# A minibinder for the Acinetobacter BLUF domain-containing protein

Target sequence: MIGCIRLVYVSQFYRNDDTFKLDLMDILTTSINYNTQEDITGVLCYGNGYFIQCLEGKKSTVNDLYFNKILKDKRHVSCQLIYFEESKVRLFDQWAMKFAPLNANIRTFFLEHYNNEFNPFLLNTLTIGPFLKILSKQNEWEYYI

Starting binder: MRERLERVLRENPNGWQLYALFVTLFVEDEELAAAMGRAEKRGDMEEHLDYFEQLPEDIQRDSVEQFEQWLERQRRAQ

The predicted pose of the binder on its target:
Amino acid sequence: MIGCIRLVYVSQFYRNDDTFKLDLMDILTTSINYNTQEDITGVLCYGNGYFIQCLEGKKSTVNDLYFNKILKDKRHVSCQLIYFEESKVRLFDQWAMKFAPLNANIRTFFLEHYNNEFNPFLLNTLTIGPFLKILSKQNEWEYYI
Amino acid sequence: MRERLERVLRENPNGWQLYALFVTLFVEDEELAAAMGRAEKRGDMEEHLDYFEQLPEDIQRDSVEQFEQWLERQRRAQ
């Protein structure tokens, strides 16, 4: 497959106090529908008001999704692209979502490396790879809609 | 709340997976949330509802009421 990429960004979730769970659910369901249709794999991880997402797929599709949809979505603020690689092999078999507060491996990673709660803006060039491998592990109930 | 949730899920069968995900936004008990997800994955509504009843009463009410609001939002968007 020519032009497959892996892109990782971090962002903050803009909260409306009264509707944030409904807004979060809208983001999740819209992402699942689009990503399934466009053969995008990866993971969206949410917690403590932060997002981190890994997207894998055709270069034009993933770039369009990030630059034309995600960056323009007012529910994502402070978006930072933190990893980009052309890849021969996908790390993720499907697209899934994970909630960091409910995932012991994610909590332990941030506690061990940063002595902190989940905050993906702390990730750097030494920790992003190991973290992506943790995200690629599946939980029975946290996976795919 | 059990009866109310059961009615919502039977009337909106495509929504059961989504509720199982949605309720995790309210839950403090990781193991119970995982058990509810596993029950949904097995298609065992009775088991799912048994675990739901173990949630704190305010969590039961809040999650169901907000899920109903989300379902209405989806209906209007169509």

All the structures and binding effects that follow were predicted by computer, and none was measured.

## The binder's helices against the target

The first round swapped binder Phe22 to Tyr, Gly37 to Pro and Arg73 to Val. The variant ranked far lower than the starting design, which remained the parent sequence, and the model could not place it reliably. Arg73, on helix 5, had formed salt bridges with target Asp23 and Asp26, which valine cannot do. But proline could also have distorted helix 3, and tyrosine added a hydroxyl near target Lys21 and Met25, so no single swap could be blamed.

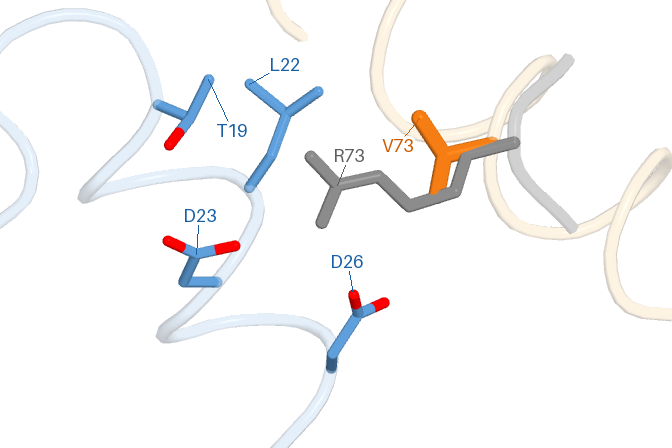
Arg73 to Val, overlaid on the parent's pose, with the old side chain gray, the new one orange, and target Thr19, Leu22, Asp23 and Asp26 blue. Each close-up shows one of several predicted models, with close polar atoms joined by dashes; the discussion ignores those that don't recur across predictions.

Round two changed Gln17 to Met, Leu25 to Tyr and Ala34 to Met, and came out far behind in the prediction. In the parent, binder Leu25 lay against target Lys21 and Leu24, and Ala34 against target Trp141. Larger side chains may have crowded those spots, but there was no trustworthy complex in which to check.

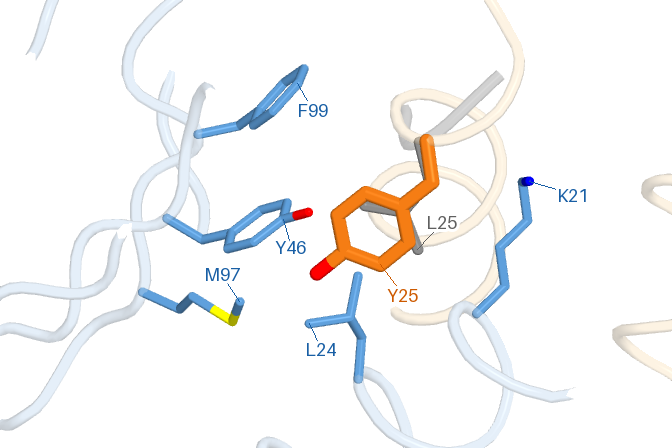
Leu25 to Tyr, beside target Lys21, Leu24, Tyr46, Met97 and Phe99.

Next came Arg38 to Ala with Gln69 to Met, a pair that made the design far less likely to bind, by the model. No convincing binding arrangement emerged. Binder Arg38 had rested on target Glu140, whereas Gln69 only grazed target Leu22. Losing the long arginine seemed the likelier cause, though neither swap was tried alone.

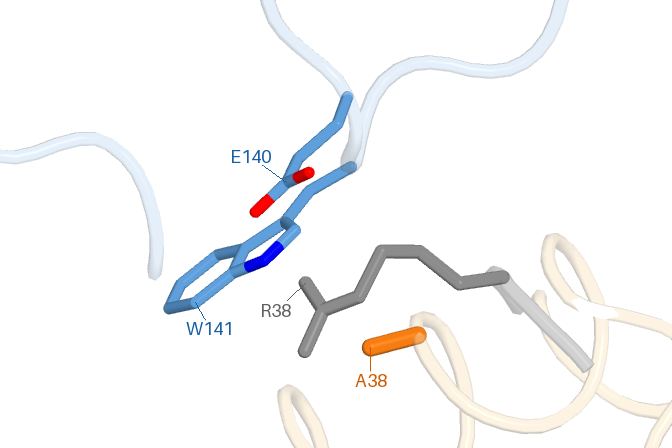
Arg38 to Ala, with target Glu140 and Trp141.

In round four, Ala33 to Asn on helix 3 ranked far lower. The alanine had only brushed target Trp141, yet without it the binder's position became uncertain. So light a contact explained little. Perhaps a larger, polar group did not fit, or perhaps asparagine, a poorer helix former, unsettled the helix.

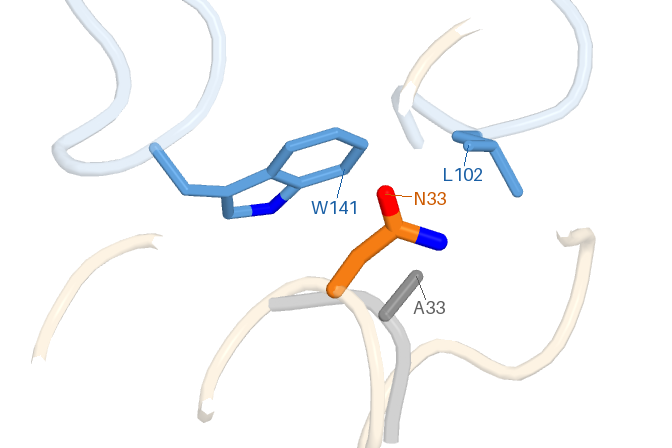
Ala33 to Asn, overlaid on the parent's pose near target Leu102 and Trp141.

## The target's C-terminal loop

Round five combined Trp16 to Leu with Lys41 to Arg, and came out ahead in the prediction. Binder position 16 made no lasting target contact in either form. Lys41 had skimmed target Tyr143 and Tyr144, while Arg41 hydrogen-bonded to the backbone of target Glu140 and Glu142. Arginine's broad array of donors suits a loop's exposed carbonyls, making it a plausible contributor, although its effect was not isolated. Binder Leu18 lost its contact with target Thr29. Both swaps entered the parent sequence.

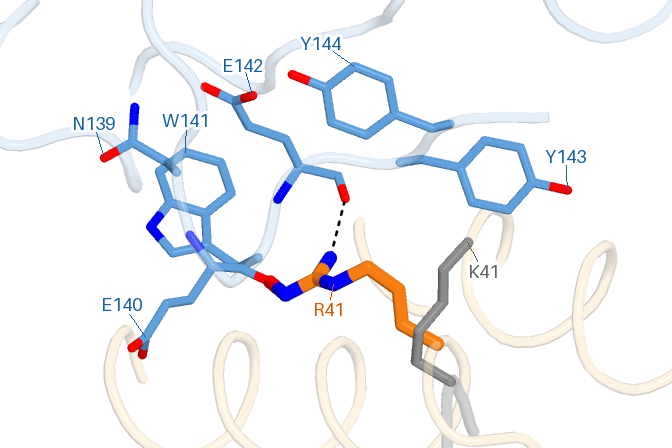
Lys41 to Arg, along the target stretch from Asn139 to Tyr144.

## Helix 2 and its neighbours

Round six swapped Leu21 to Tyr, and the ranking stayed about level. Both side chains, on binder helix 2, touched target Met25, Leu28, Met97 and Tyr143. This largely nonpolar patch apparently had room for a ring but offered it nothing extra. The parent sequence kept leucine.

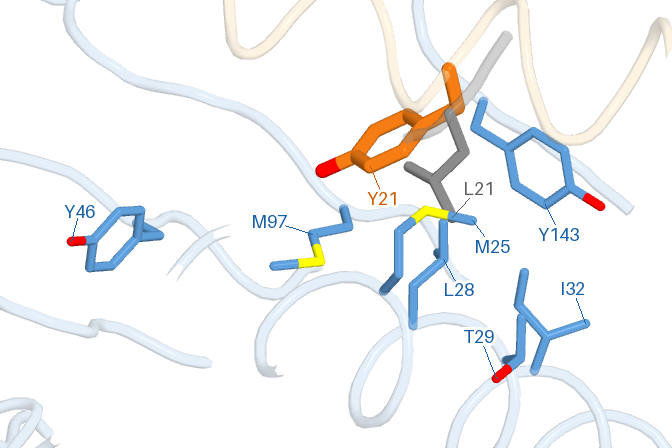
Leu21 to Tyr, among target Met25, Leu28, Met97 and Tyr143.

With Leu25 to Met in round seven, the design became more likely to bind, by the model. Binder Leu25 had contacted target Lys21, Leu24 and Tyr46. Methionine kept the first two and traded Tyr46 for the target's own Met25. Its flexible, unbranched chain may have followed the target helix more closely while remaining nonpolar. This swap was carried forward.

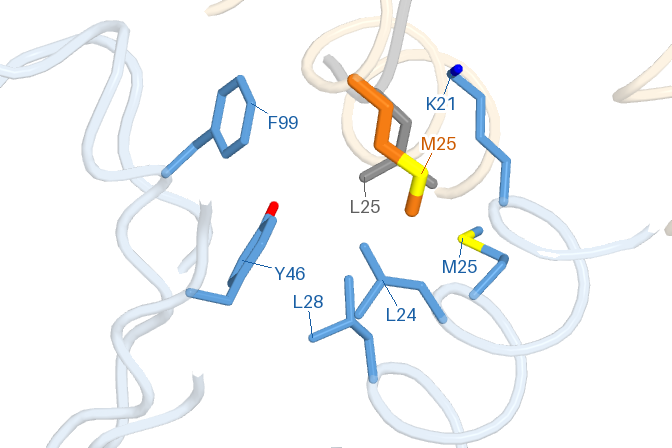
Leu25 to Met, facing target Lys21, Leu24, Met25 and Tyr46.

Round eight brought together Phe26 to Ile, Glu30 to Leu and Gly37 to Pro. It ranked far lower and was dropped, with no dependable picture of the complex. Binder Phe26 had leaned on target Lys21. Glu30 had touched target Leu102, hydrogen-bonded to the backbone of Ala104 and paired with Arg107, and leucine could supply neither polar interaction. Proline in helix 3 was again a suspect, but again it came with other swaps.

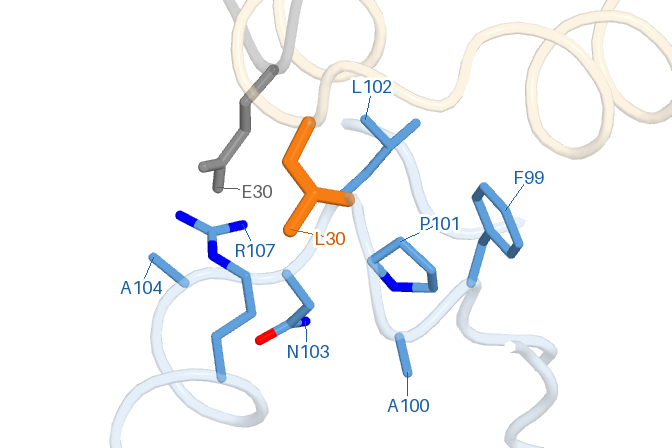
Glu30 to Leu, overlaid on the parent's pose near target Leu102, Ala104 and Arg107.

Phe22 to Leu, in round nine, came out behind in the prediction. The binder's phenylalanine had spanned target Lys21 and Met25, whereas leucine reached only Met25. The carbon portion of a lysine makes a useful packing surface, and the broad ring probably covered it in a way leucine could not. Phe22 stayed.

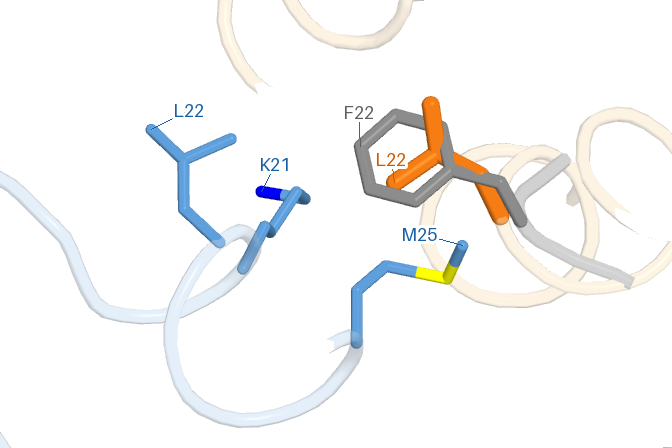
Phe22 to Leu, opposite target Lys21, Leu22 and Met25.

Round ten swapped Leu18 to Asp, Met36 to Leu and His48 to Tyr, and the design ranked far higher. Binder Asp18 touched target Met25, as leucine had, and positions 36 and 48 had no persistent target contact before or after. Elsewhere, binder Leu21 picked up target Phe99 and binder Ala33 picked up target Leu102, while binder Gln74 lost its hydrogen bond to target Asp26. The helices may have settled differently, but the contacts did not really explain so large a gain or assign it to one swap. All three joined the parent sequence.

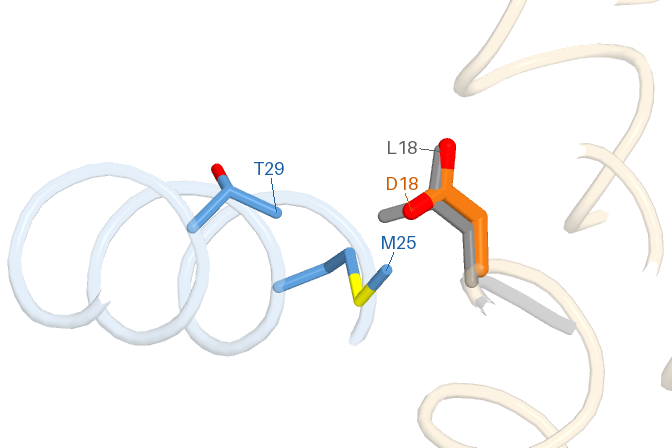
Leu18 to Asp, next to target Met25 and Thr29.

## Helix 5 and the target's aspartates

In round eleven, Trp70 to Tyr left the design less likely to bind, by the model. Binder Trp70 had covered target Leu22, Met25 and Thr29 while hydrogen-bonding to Asp26. Tyrosine still lay on the first two, but it hydrogen-bonded to Thr29 and lost the link to Asp26. The larger indole seemed better shaped to combine packing with a bond to that carboxylate, and it was retained.

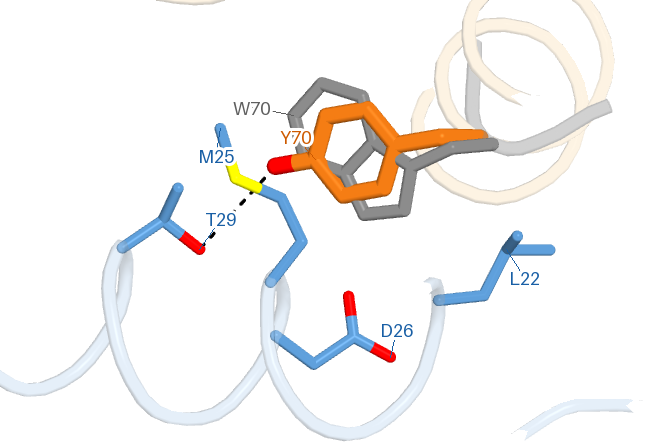
Trp70 to Tyr, with target Leu22, Met25, Asp26 and Thr29.

Round twelve tried Glu28 to Leu, Ala34 to Lys and Arg73 to Ala, which together fell far behind in the prediction. Binder Ala73 gave up arginine's packing on target Leu22 and its salt bridges to Asp23 and Asp26. Binder position 28, in a loop, lost a faint contact with target Leu102, while Lys34 still met target Trp141. Helix 2 also shed contacts with target Phe99 and Tyr143, although binder Arg38 gained target Trp141 and Arg41 bonded to the backbone of target Tyr144. The missing salt bridges were a reasonable but unproven explanation. None of the swaps was kept.

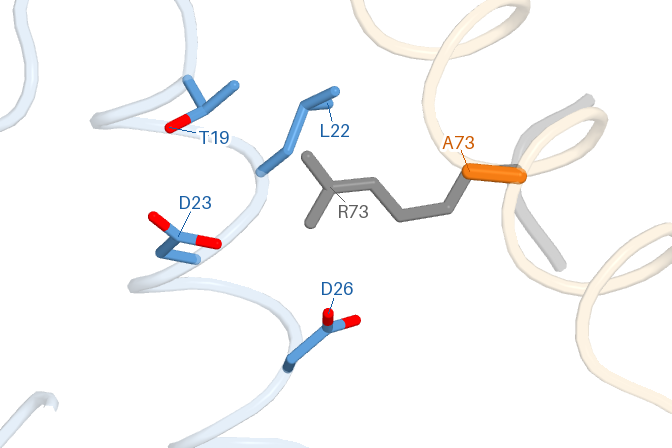
Arg73 to Ala, across from target Thr19, Leu22, Asp23 and Asp26.

## Around the target's Phe99 and Tyr143

Round thirteen changed the binder's Met25 to Glu, and it ranked far lower. Glutamate formed a salt bridge with target Lys21 and still touched Leu24 and Phe99, but lost the target's Met25. Binder Leu21 also came away from target Phe99 and Tyr143, and binder Glu30 from target Leu102. The new ion pair probably could not repay the cost of putting a charge in such greasy surroundings. Methionine remained.

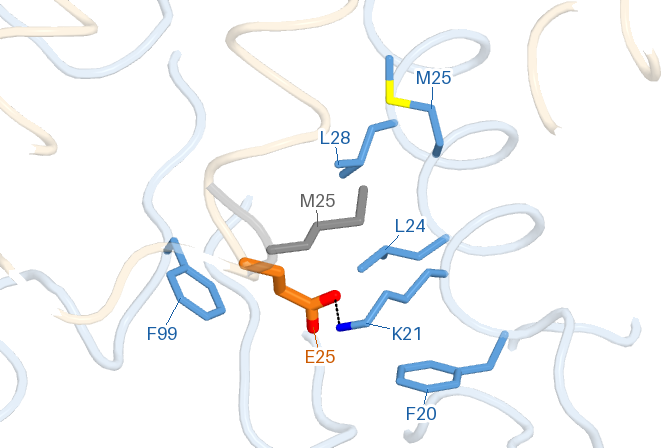
Binder Met25 to Glu, among target Lys21, Leu24, Met25 and Phe99.

After Asp18 to Pro and Leu21 to Asp in round fourteen, the design was far less likely to bind, by the model, and was set aside. Its placement on the target was unresolved. Binder Asp18 had touched target Met25, and Leu21 had nestled among target Met25, Leu28, Phe99 and Tyr143. That site had tolerated tyrosine, but a short, charged side chain would be expected to suit it poorly. Proline might also have disturbed helix 2.

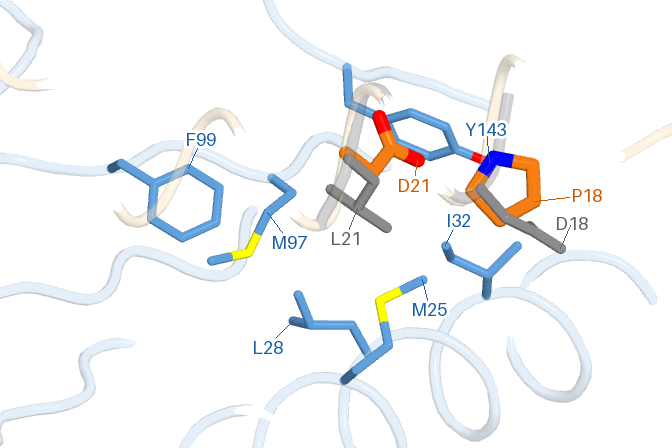
Leu21 to Asp and Asp18 to Pro, overlaid on the parent's pose near target Met25, Leu28, Phe99 and Tyr143.

Round fifteen swapped Gln17 to Trp, Ala34 to Leu and Gly37 to Met, and came out behind in the prediction. Binder Trp17 touched target Ile32, Met97 and Tyr143, but lacked glutamine's hydrogen bond to Tyr143. Position 34 shifted from target Trp141 to Ile145. Where glycine had scarcely reached target Trp141, Met37 spread over it and over Glu142, Tyr144 and Ile145. Binder Ala20 and Leu21 gained target Tyr144, yet Leu21 lost target Tyr143, and both Leu21 and Thr24 lost target Phe99. The added bulk may have bought peripheral contacts at the expense of central ones. The parent sequence stood.

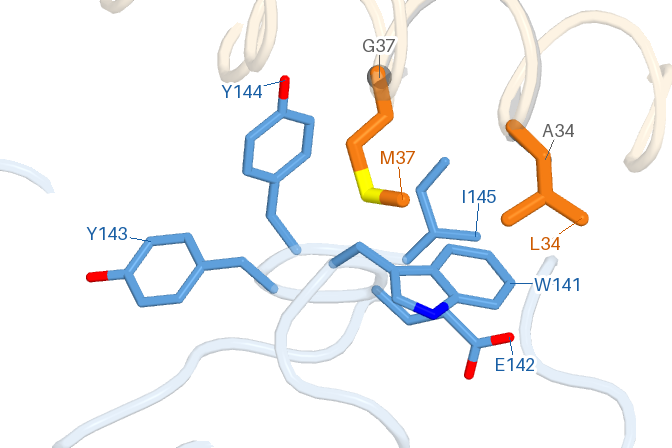
Gly37 to Met and Ala34 to Leu, along the target stretch from Trp141 to Ile145.

Thr24 to Leu, the swap in round sixteen, ranked far lower. Both binder side chains lay against target Phe99, so the local contact offered no explanation. Farther off, binder Arg38 lost target Glu140, and Arg41 lost its bond to the backbone of target Glu142. The larger leucine may have shifted the fit enough to loosen helix 3 from that loop. Threonine was kept.

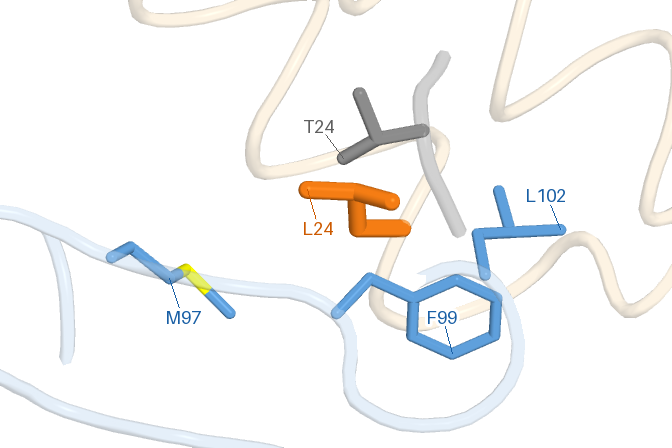
Thr24 to Leu, beside target Met97, Phe99 and Leu102.

## The salt bridges of helices 3 and 5

Round seventeen paired Glu30 to Asp with Arg73 to Trp, and ended far behind in the prediction, leaving the parent sequence unchanged. The model found no credible way to seat this variant. Binder Glu30 had touched target Leu102 and paired with Arg107, and aspartate kept the charge but shortened the reach. Tryptophan could not replace arginine's salt bridges to target Asp23 and Asp26. Either change, or both, could have been responsible.

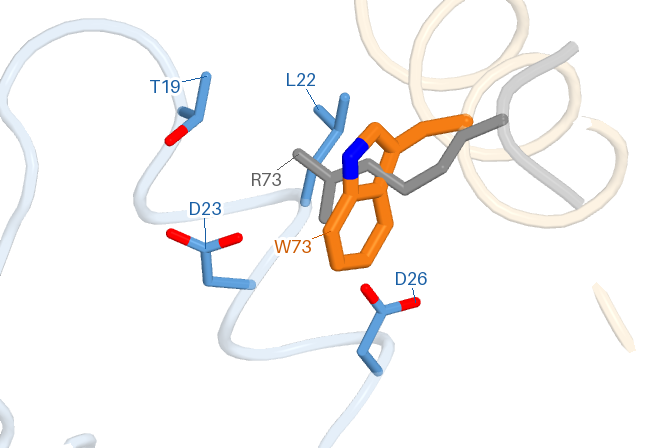
Arg73 to Trp, overlaid on the parent's pose near target Thr19, Leu22, Asp23 and Asp26.

## The whole interface

The best design was the one from round ten, which ranked far higher than the start and had a confidently predicted interface. It carried Trp16 to Leu, Leu18 to Asp, Leu25 to Met, Met36 to Leu, Lys41 to Arg and His48 to Tyr.

Final binder: MRERLERVLRENPNGLQDYALFVTMFVEDEELAAALGRAERRGDMEEYLDYFEQLPEDIQRDSVEQFEQWLERQRRAQ

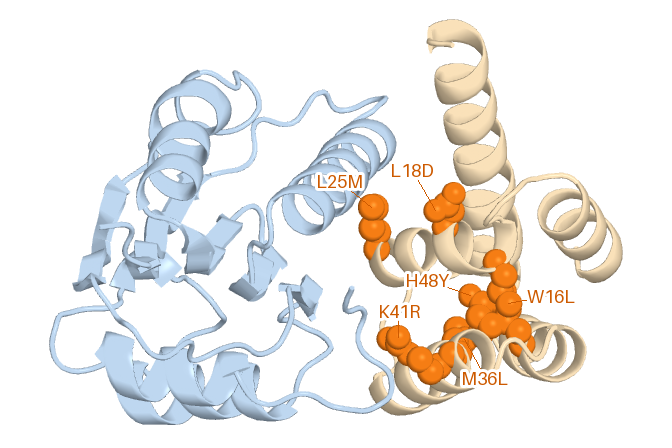
The final complex, with the target pale blue, the binder pale orange and the side chains that differ from the start as orange spheres.

The predictions favored a largely nonpolar face on binder helix 2, set against target Lys21, Leu24, Met25, Leu28 and Phe99. That meant leucine or tyrosine at binder position 21, phenylalanine over leucine at 22, a compact threonine at 24 and a flexible methionine at 25. Binder Phe26 added packing and Gln17 a hydrogen bond, though neither was tested alone.

Around that face, the favored designs matched the target's polar groups. Binder Glu30 paired with target Arg107, Arg38 and Arg41 met the target's C-terminal loop, Trp70 combined packing with a bond to target Asp26, and Arg73 bridged target Asp23 and Asp26. Binder positions 33, 34 and 37 stayed small.

Single swaps argued against leucine at 22 or 24, glutamate at 25, asparagine at 33 and tyrosine at 70. Combined swaps suggested, less firmly, avoiding helical prolines, a charge at 21, bulk near target Trp141 and the loss of existing salt bridges. New contacts alone did not ensure better predicted binding, and the model favored designs that kept both the central packing and the polar links around it.